Client: The target is a DUF5071 domain-containing protein from an unclassified Chryseobacterium, and the site spans several of its helices and loops. The binder is a nanobody.

Target sequence: MNLNQLIPKDKSDLLPAYRLEDYKYEEIKSIIPQLMEWLQDMNWPVAGILAENLLRYQDDIEDEIMFVLNTNDEVWKYWVISIFGKSTKSKKIQERINQIATHPTPTEVIDEVNLVAIEVIKFAKWS

Starting nanobody: QVQLQESGGGLVQAGGSLRLSCTASGRAFRIYAMGWFRQAPGKDREFVAAINHDGSDADNAGSVKGRFTISRDNAKNTVYLQMNSLKPEDTAVYYCAAGKKGDSLDEGSYDYWGQGTQVTVSS

Backbone model:
Amino acid sequence: MNLNQLIPKDKSDLLPAYRLEDYKYEEIKSIIPQLMEWLQDMNWPVAGILAENLLRYQDDIEDEIMFVLNTNDEVWKYWVISIFGKSTKSKKIQERINQIATHPTPTEVIDEVNLVAIEVIKFAKWS
Amino acid sequence: QVQLQESGGGLVQAGGSLRLSCTASGRAFRIYAMGWFRQAPGKDREFVAAINHDGSDADNAGSVKGRFTISRDNAKNTVYLQMNSLKPEDTAVYYCAAGKKGDSLDEGSYDYWGQGTQVTVSS
């Protein structure tokens, strides 16, 4: 299987994003970082479909989620918190989101990353 | 809650140029894609142009491709529509819109709208 065929080629290349439903995490784990990059802008048609499919793998992709949360790409962090934050079982992710909510950097405030973190915590299912 | 205010409309001769501006007030301009739509009398509102959150990706309707350019200045919370080679068919009310997610070509993906600015192109 050529895994590159599962990576959208442009913002309107929807078929690869839909076909991820047919695959288990172990079959596609090497391309997860490239798929996560498509979450940098949720106004792309492909991004919503990818977000839904990546959410299915959320328990397997803790490291990829944490990587984004530790970058300086505040819009990417905003969306990753919005997509994964309410239902994550990862203590690392939960702690990082809480840190952003309570002790944000100035750029996290400017781009409302702290506000989306607060909202996620409010509705979180972290039991 | 984002408030959008268009400016720069007016009357122009065919072949001329105008630049529309849309200034956002309120929160976090950088998370929004911005779009321009237009509505001519008696017609449905139609997509004109869209630009993603950091300006790295832009789209234009086929009818304005090569003549209109969308751009944004995130430091000024402003999006622009440069309209060149204007035709009488471009006469419409032009609306600025902002949306966080969806499909930036689809007006249904936009949550906030300006009041519109009239552009009239005389022959």

Consultant: Numbering each chain sequentially, with no antibody scheme, the target's site includes Lys11, a mostly loop stretch from Gln40 to Pro45, a hydrophobic helical patch of Val75, Tyr78 and Trp79, and the acidic pair Asp111 and Glu112. Every structure and effect here comes from computed predictions, and none is measured.

Client: How would you characterise the effect of H53S, in CDR2?

Consultant: Very unfavourable: predicted binding suffers badly. The binder's His53 hydrogen-bonds to the target's Asp41 and rests against both Asp41 and Val75. Serine may be too short to span them, but that is an inference, since the candidate has no reliable pose. The starting design remains the baseline.

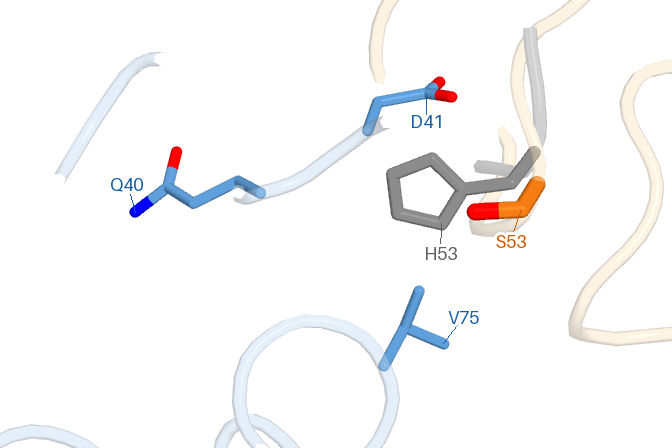
H53S beside target Gln40, Asp41 and Val75, with the old side chain in gray, the new one in orange and target residues in blue. Here and below, any dashes link polar atoms that lie close in one sampled model; a bond that most other predictions lack is treated as absent in the text.

Client: Does R30H/A33T/K101L undermine what the baseline does well?

Consultant: Yes, severely, by prediction. In CDR1, Arg30 forms a salt bridge with target Asp111 and Ala33 sits against target Asn43. In CDR3, Lys101 lies on target Met42 and Trp79, its backbone bonding to Asn43. The candidate cannot be placed with confidence, and no single substitution can take the blame.

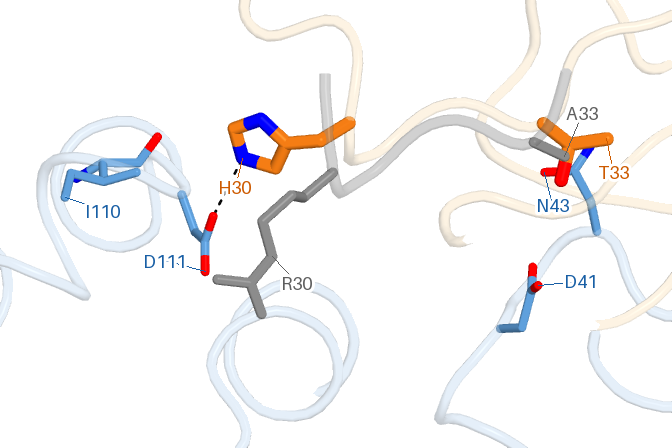
R30H and A33T with target Asp41, Asn43, Ile110 and Asp111.

Client: Is A33Q alone a stronger binder than the baseline, or a weaker one?

Consultant: A weaker one, as modelled. Alanine puts only a methyl group against the target's Asn43, so the longer glutamine may crowd it. There is no dependable pose to confirm that.

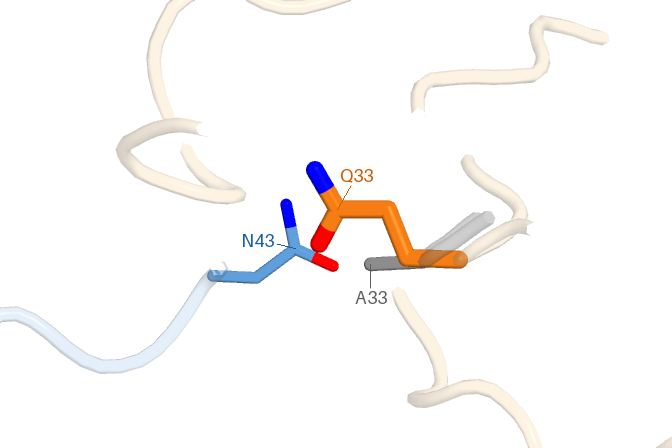
A33Q next to target Asn43.

Client: Does the nanobody bind better with G102A?

Consultant: No, it is predicted to bind worse. Gly102 in CDR3 pairs with the target's Met42 through a hydrogen bond between backbones. Glycine allows backbone shapes that alanine resists, which may matter here, though the candidate's placement is uncertain.

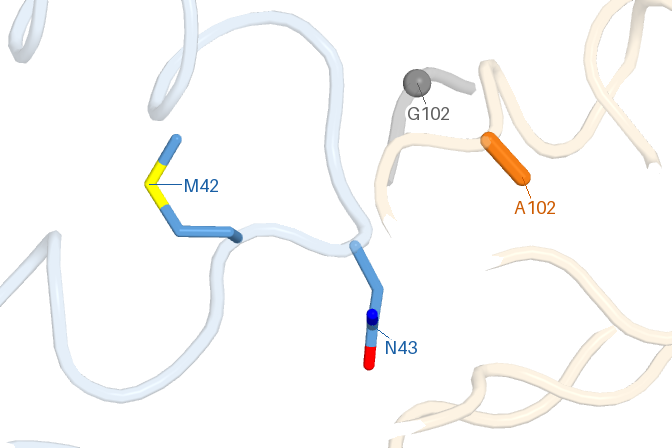
G102A with target Met42 and Asn43.

Client: Would R27N hurt how it sticks to the target?

Consultant: No, it is actually expected to help. Arg27 in CDR1 has a salt bridge with the target's Glu112. Asparagine gives that up but stays against Glu112, while the binder's Ala28 gains contact with target Asp111. Perhaps the shorter side chain lets the loop settle closer. R27N joins the baseline.

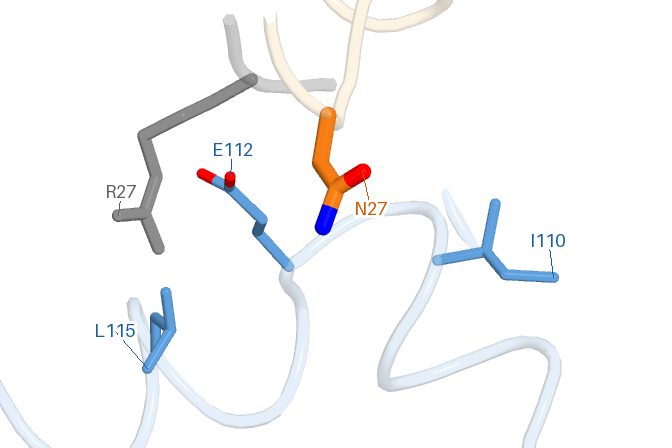
R27N near target Ile110, Glu112 and Leu115.

Client: What is the effect of N27F at that same position?

Consultant: Favourable: computed binding improves, and Phe27 is carried forward. Asparagine rests on the target's Glu112, whereas phenylalanine only grazes it, so its contacts don't explain the gain.

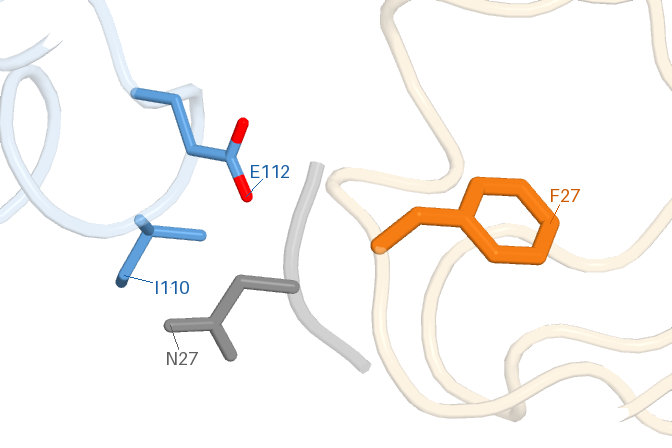
N27F near target Ile110 and Glu112.

Client: Does A28F, next door, undermine the baseline?

Consultant: Yes, the predicted loss is large. The binder's Ala28 now nestles against target Asp111 and Glu112, with a backbone hydrogen bond to Glu112. A phenyl ring is probably too bulky for so close an approach, though no trustworthy pose emerges.

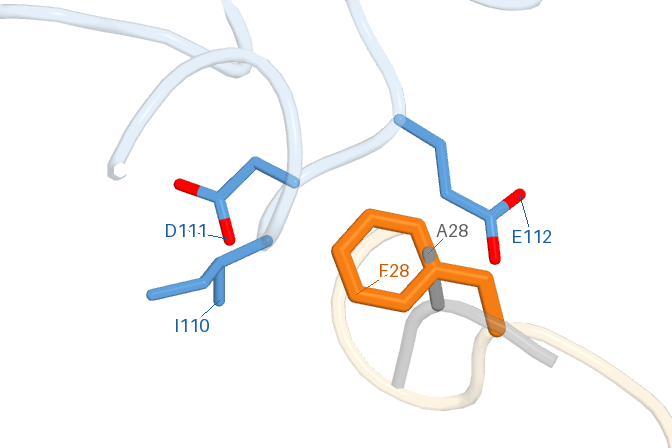
A28F with target Ile110, Asp111 and Glu112.

Client: Which describes the K100R candidate, stronger or weaker?

Consultant: Weaker, according to the prediction. At this CDR3 position, arginine keeps lysine's contacts with the target: a backbone hydrogen bond to Asn43, a hydrogen bond to Tyr78 and contact with Trp79. Elsewhere, binder Ser104 gains contact with target Trp44, but binder His53 loses a hydrogen bond to target Asp41, and binder Asp57 no longer packs against target Lys11. Fitting the larger charged group may shift CDR2.

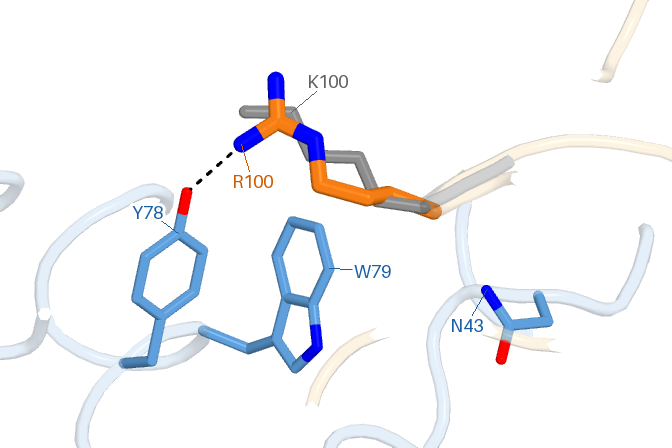
K100R with target Asn43, Tyr78 and Trp79.

Client: Is binding any better with A28L?

Consultant: No, it is modelled as far worse. Leucine still touches the target's Asp111 and Glu112, but the backbone hydrogen bond to Glu112 goes, as does the bond from binder Lys100 to target Tyr78. Together with A28F, this suggests that bulk here pushes the nanobody out of position.

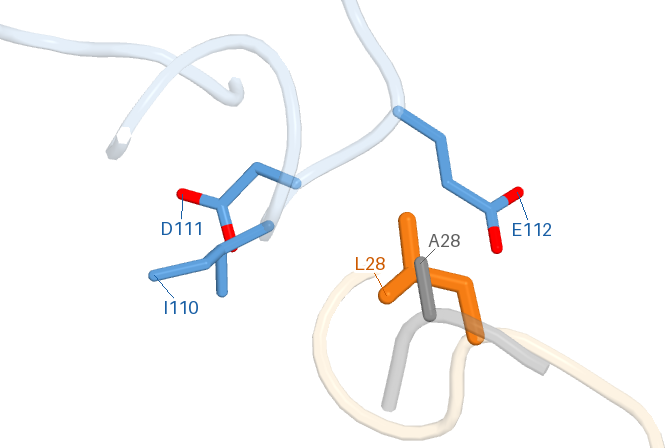
A28L with target Ile110, Asp111 and Glu112.

Client: Would N52S/G99D/D103L hurt?

Consultant: Yes, it's predicted to hurt a great deal. In the baseline, Asn52 of CDR2 hydrogen-bonds to target Asp41. In CDR3, the Gly99 backbone bonds to target Asn43, and Asp103 leans on target Pro45. The candidate finds no convincing arrangement, and the three effects cannot be separated.

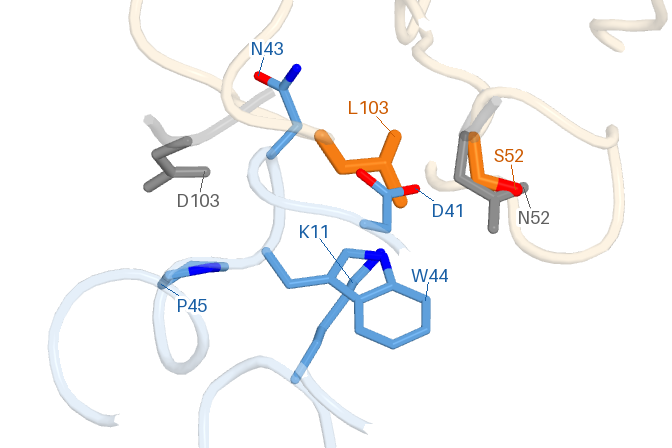
D103L and N52S, laid onto the earlier design's pose, with target Lys11, Asp41, Asn43, Trp44 and Pro45.

Client: How would you characterise D103N by itself?

Consultant: Unfavourable: predicted binding suffers. The binder's aspartate sits against the target's Pro45, while asparagine only brushes Pro45 and Asn43. The two side chains are nearly the same size, so aspartate's charge or hydrogen-bonding pattern may help hold this part of CDR3 in place.

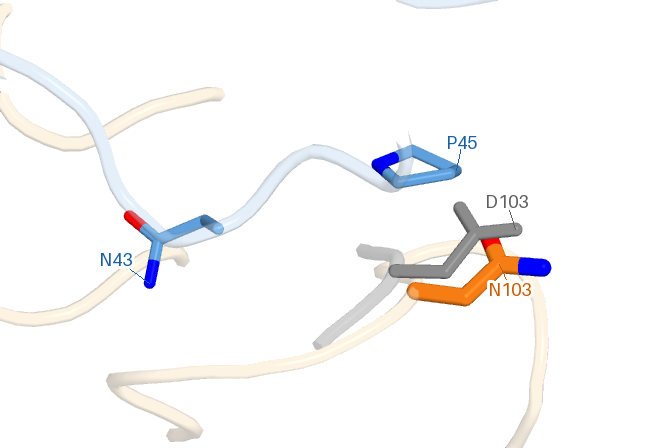
D103N with target Asn43 and Pro45.

Client: Does G99L build on the baseline or undermine it?

Consultant: It is computed to undermine it badly. The binder's Gly99 comes close enough to the target's Asn43 to bond through its backbone, which may leave no room for a side chain. With leucine, the bound arrangement is unclear.

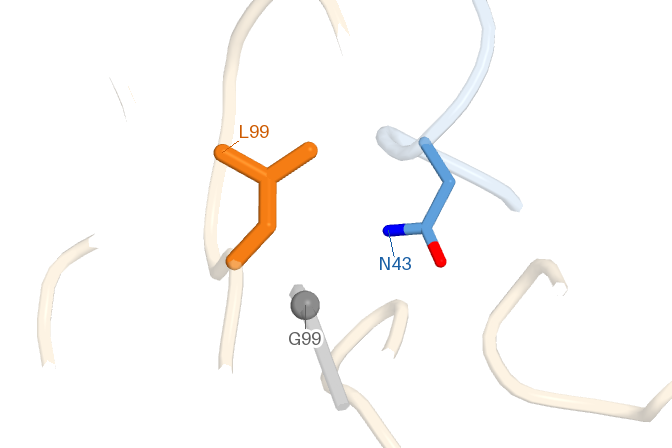
G99L beside target Asn43.

Client: And is G99N a stronger binder or a weaker one?

Consultant: A much weaker one, by prediction. Asn99 scarcely reaches the target's Asn43, and hydrogen bonds fail along CDR3: binder Lys100 to target Tyr78, binder Gly102 to target Met42, and binder Ser104 to target Asn43. Since polar and hydrophobic replacements both fare poorly, the loop probably depends on glycine's small size or flexibility.

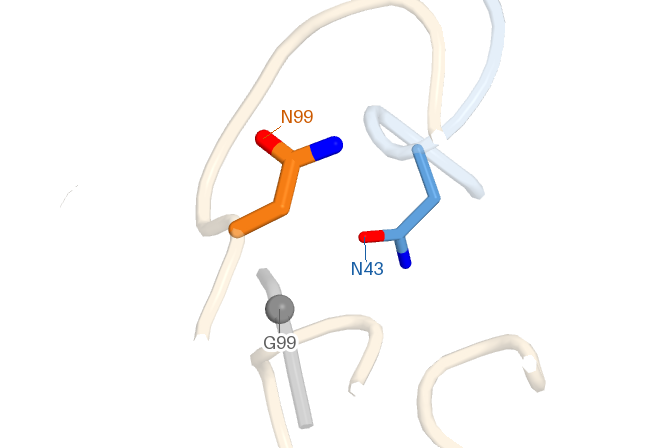
G99N beside target Asn43.

Client: Does it bind the target better with H53N/K101Y/S104Y?

Consultant: Yes, predicted binding is better, and all three enter the baseline. Binder Asn53 gives up histidine's hydrogen bonding to target Asp41 and its contact with Val75, but stays against Asp41 and bonds to the backbone of target Gln40. Binder Tyr101 covers target Met42 and Trp79 as lysine does, and an aromatic ring suits such neighbours. Binder Tyr104 trades serine's backbone bond with target Asn43 for packing against it, and hydrogen-bonds to target Lys11. Binder Ala33 also gains a backbone bond to Asn43. Which substitution drives the gain is unresolved.

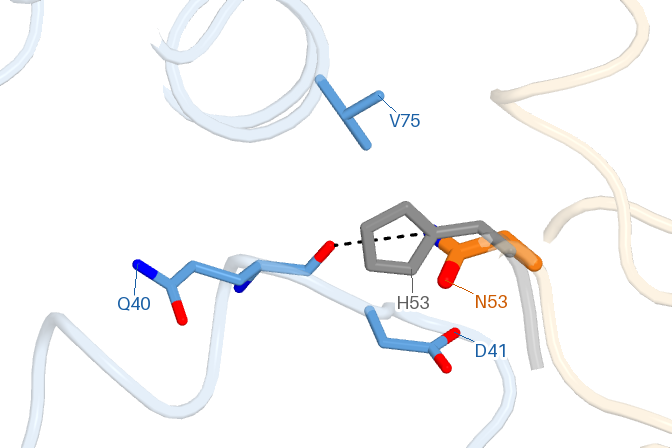
H53N with target Gln40, Asp41 and Val75.

Client: Would I31R/Y101Q/D103K hurt its hold on the target?

Consultant: Yes, it is expected to hurt severely. Ile31 in CDR1 fits against the target's Val75, Tyr78 and Trp79, an unpromising place for a charge. The candidate also removes the binder's ring from target Met42 and Trp79 and reverses the charge beside target Pro45. Any of these could contribute, and there is no reliable pose to inspect.

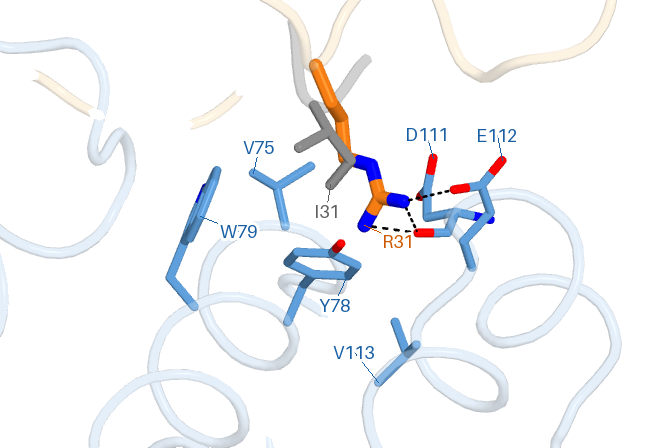
I31R among target Val75, Tyr78, Trp79, Asp111, Glu112 and Val113.

Client: What effect does Y101L have on binding?

Consultant: A strongly unfavourable one, as modelled. Leucine keeps tyrosine's contact with target Trp79 but loses Met42, and binder Tyr104 slips off target Asn43. Lysine and tyrosine each span Met42 and Trp79, so reach seems to matter more than hydrophobicity alone.

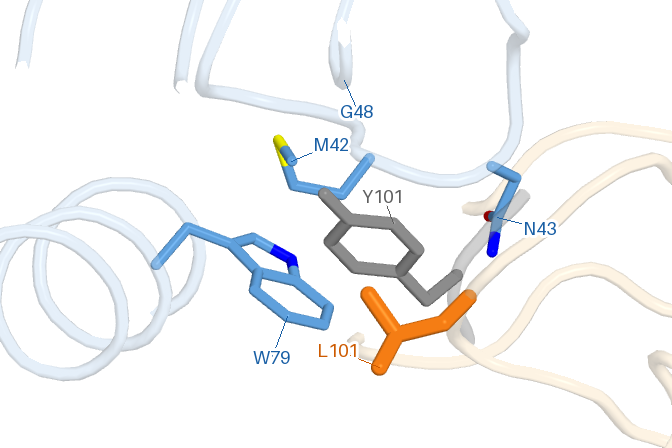
Y101L with target Met42, Asn43, Gly48 and Trp79.

Client: Which design comes out best overall?

Consultant: The one carrying R27F/H53N/K101Y/S104Y. It is predicted to bind far better than the starting nanobody, with moderate confidence in its modelled interface.

Final sequence: QVQLQESGGGLVQAGGSLRLSCTASGFAFRIYAMGWFRQAPGKDREFVAAINNDGSDADNAGSVKGRFTISRDNAKNTVYLQMNSLKPEDTAVYYCAAGKYGDYLDEGSYDYWGQGTQVTVSS

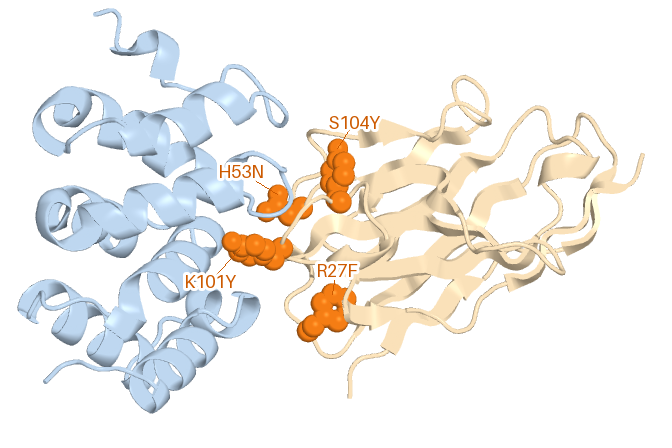
The whole final complex, with the target in pale blue, the binder in pale orange and the side chains that differ from the start as orange spheres.

Client: So what does this target want from a binder?

Consultant: The predictions favour a close fit around the target's loop from Asp41 to Pro45. On the binder, that means glycine at 99 and 102 and alanine at 33, all bonding through their backbones, with aspartate at 103. Asparagines at 52 and 53 supply hydrogen bonds to target Asp41 and Gln40.

The target's hydrophobic patch is met by binder Ile31, Lys100 and a side chain at 101 long enough to bridge Met42 and Trp79, such as tyrosine. Binder Arg30 pairs with target Asp111, while binder Asp57, Asp59 and Tyr104 engage target Lys11, though none of those four is varied alone. Beside target Glu112, the predictions favour alanine at binder position 28 and phenylalanine at 27, where a salt bridge appears dispensable.

They disfavour added bulk at binder positions 28, 33, 99 and 102, serine at 53 and leucine at 101. Even the conservative K100R and D103N carry a predicted cost.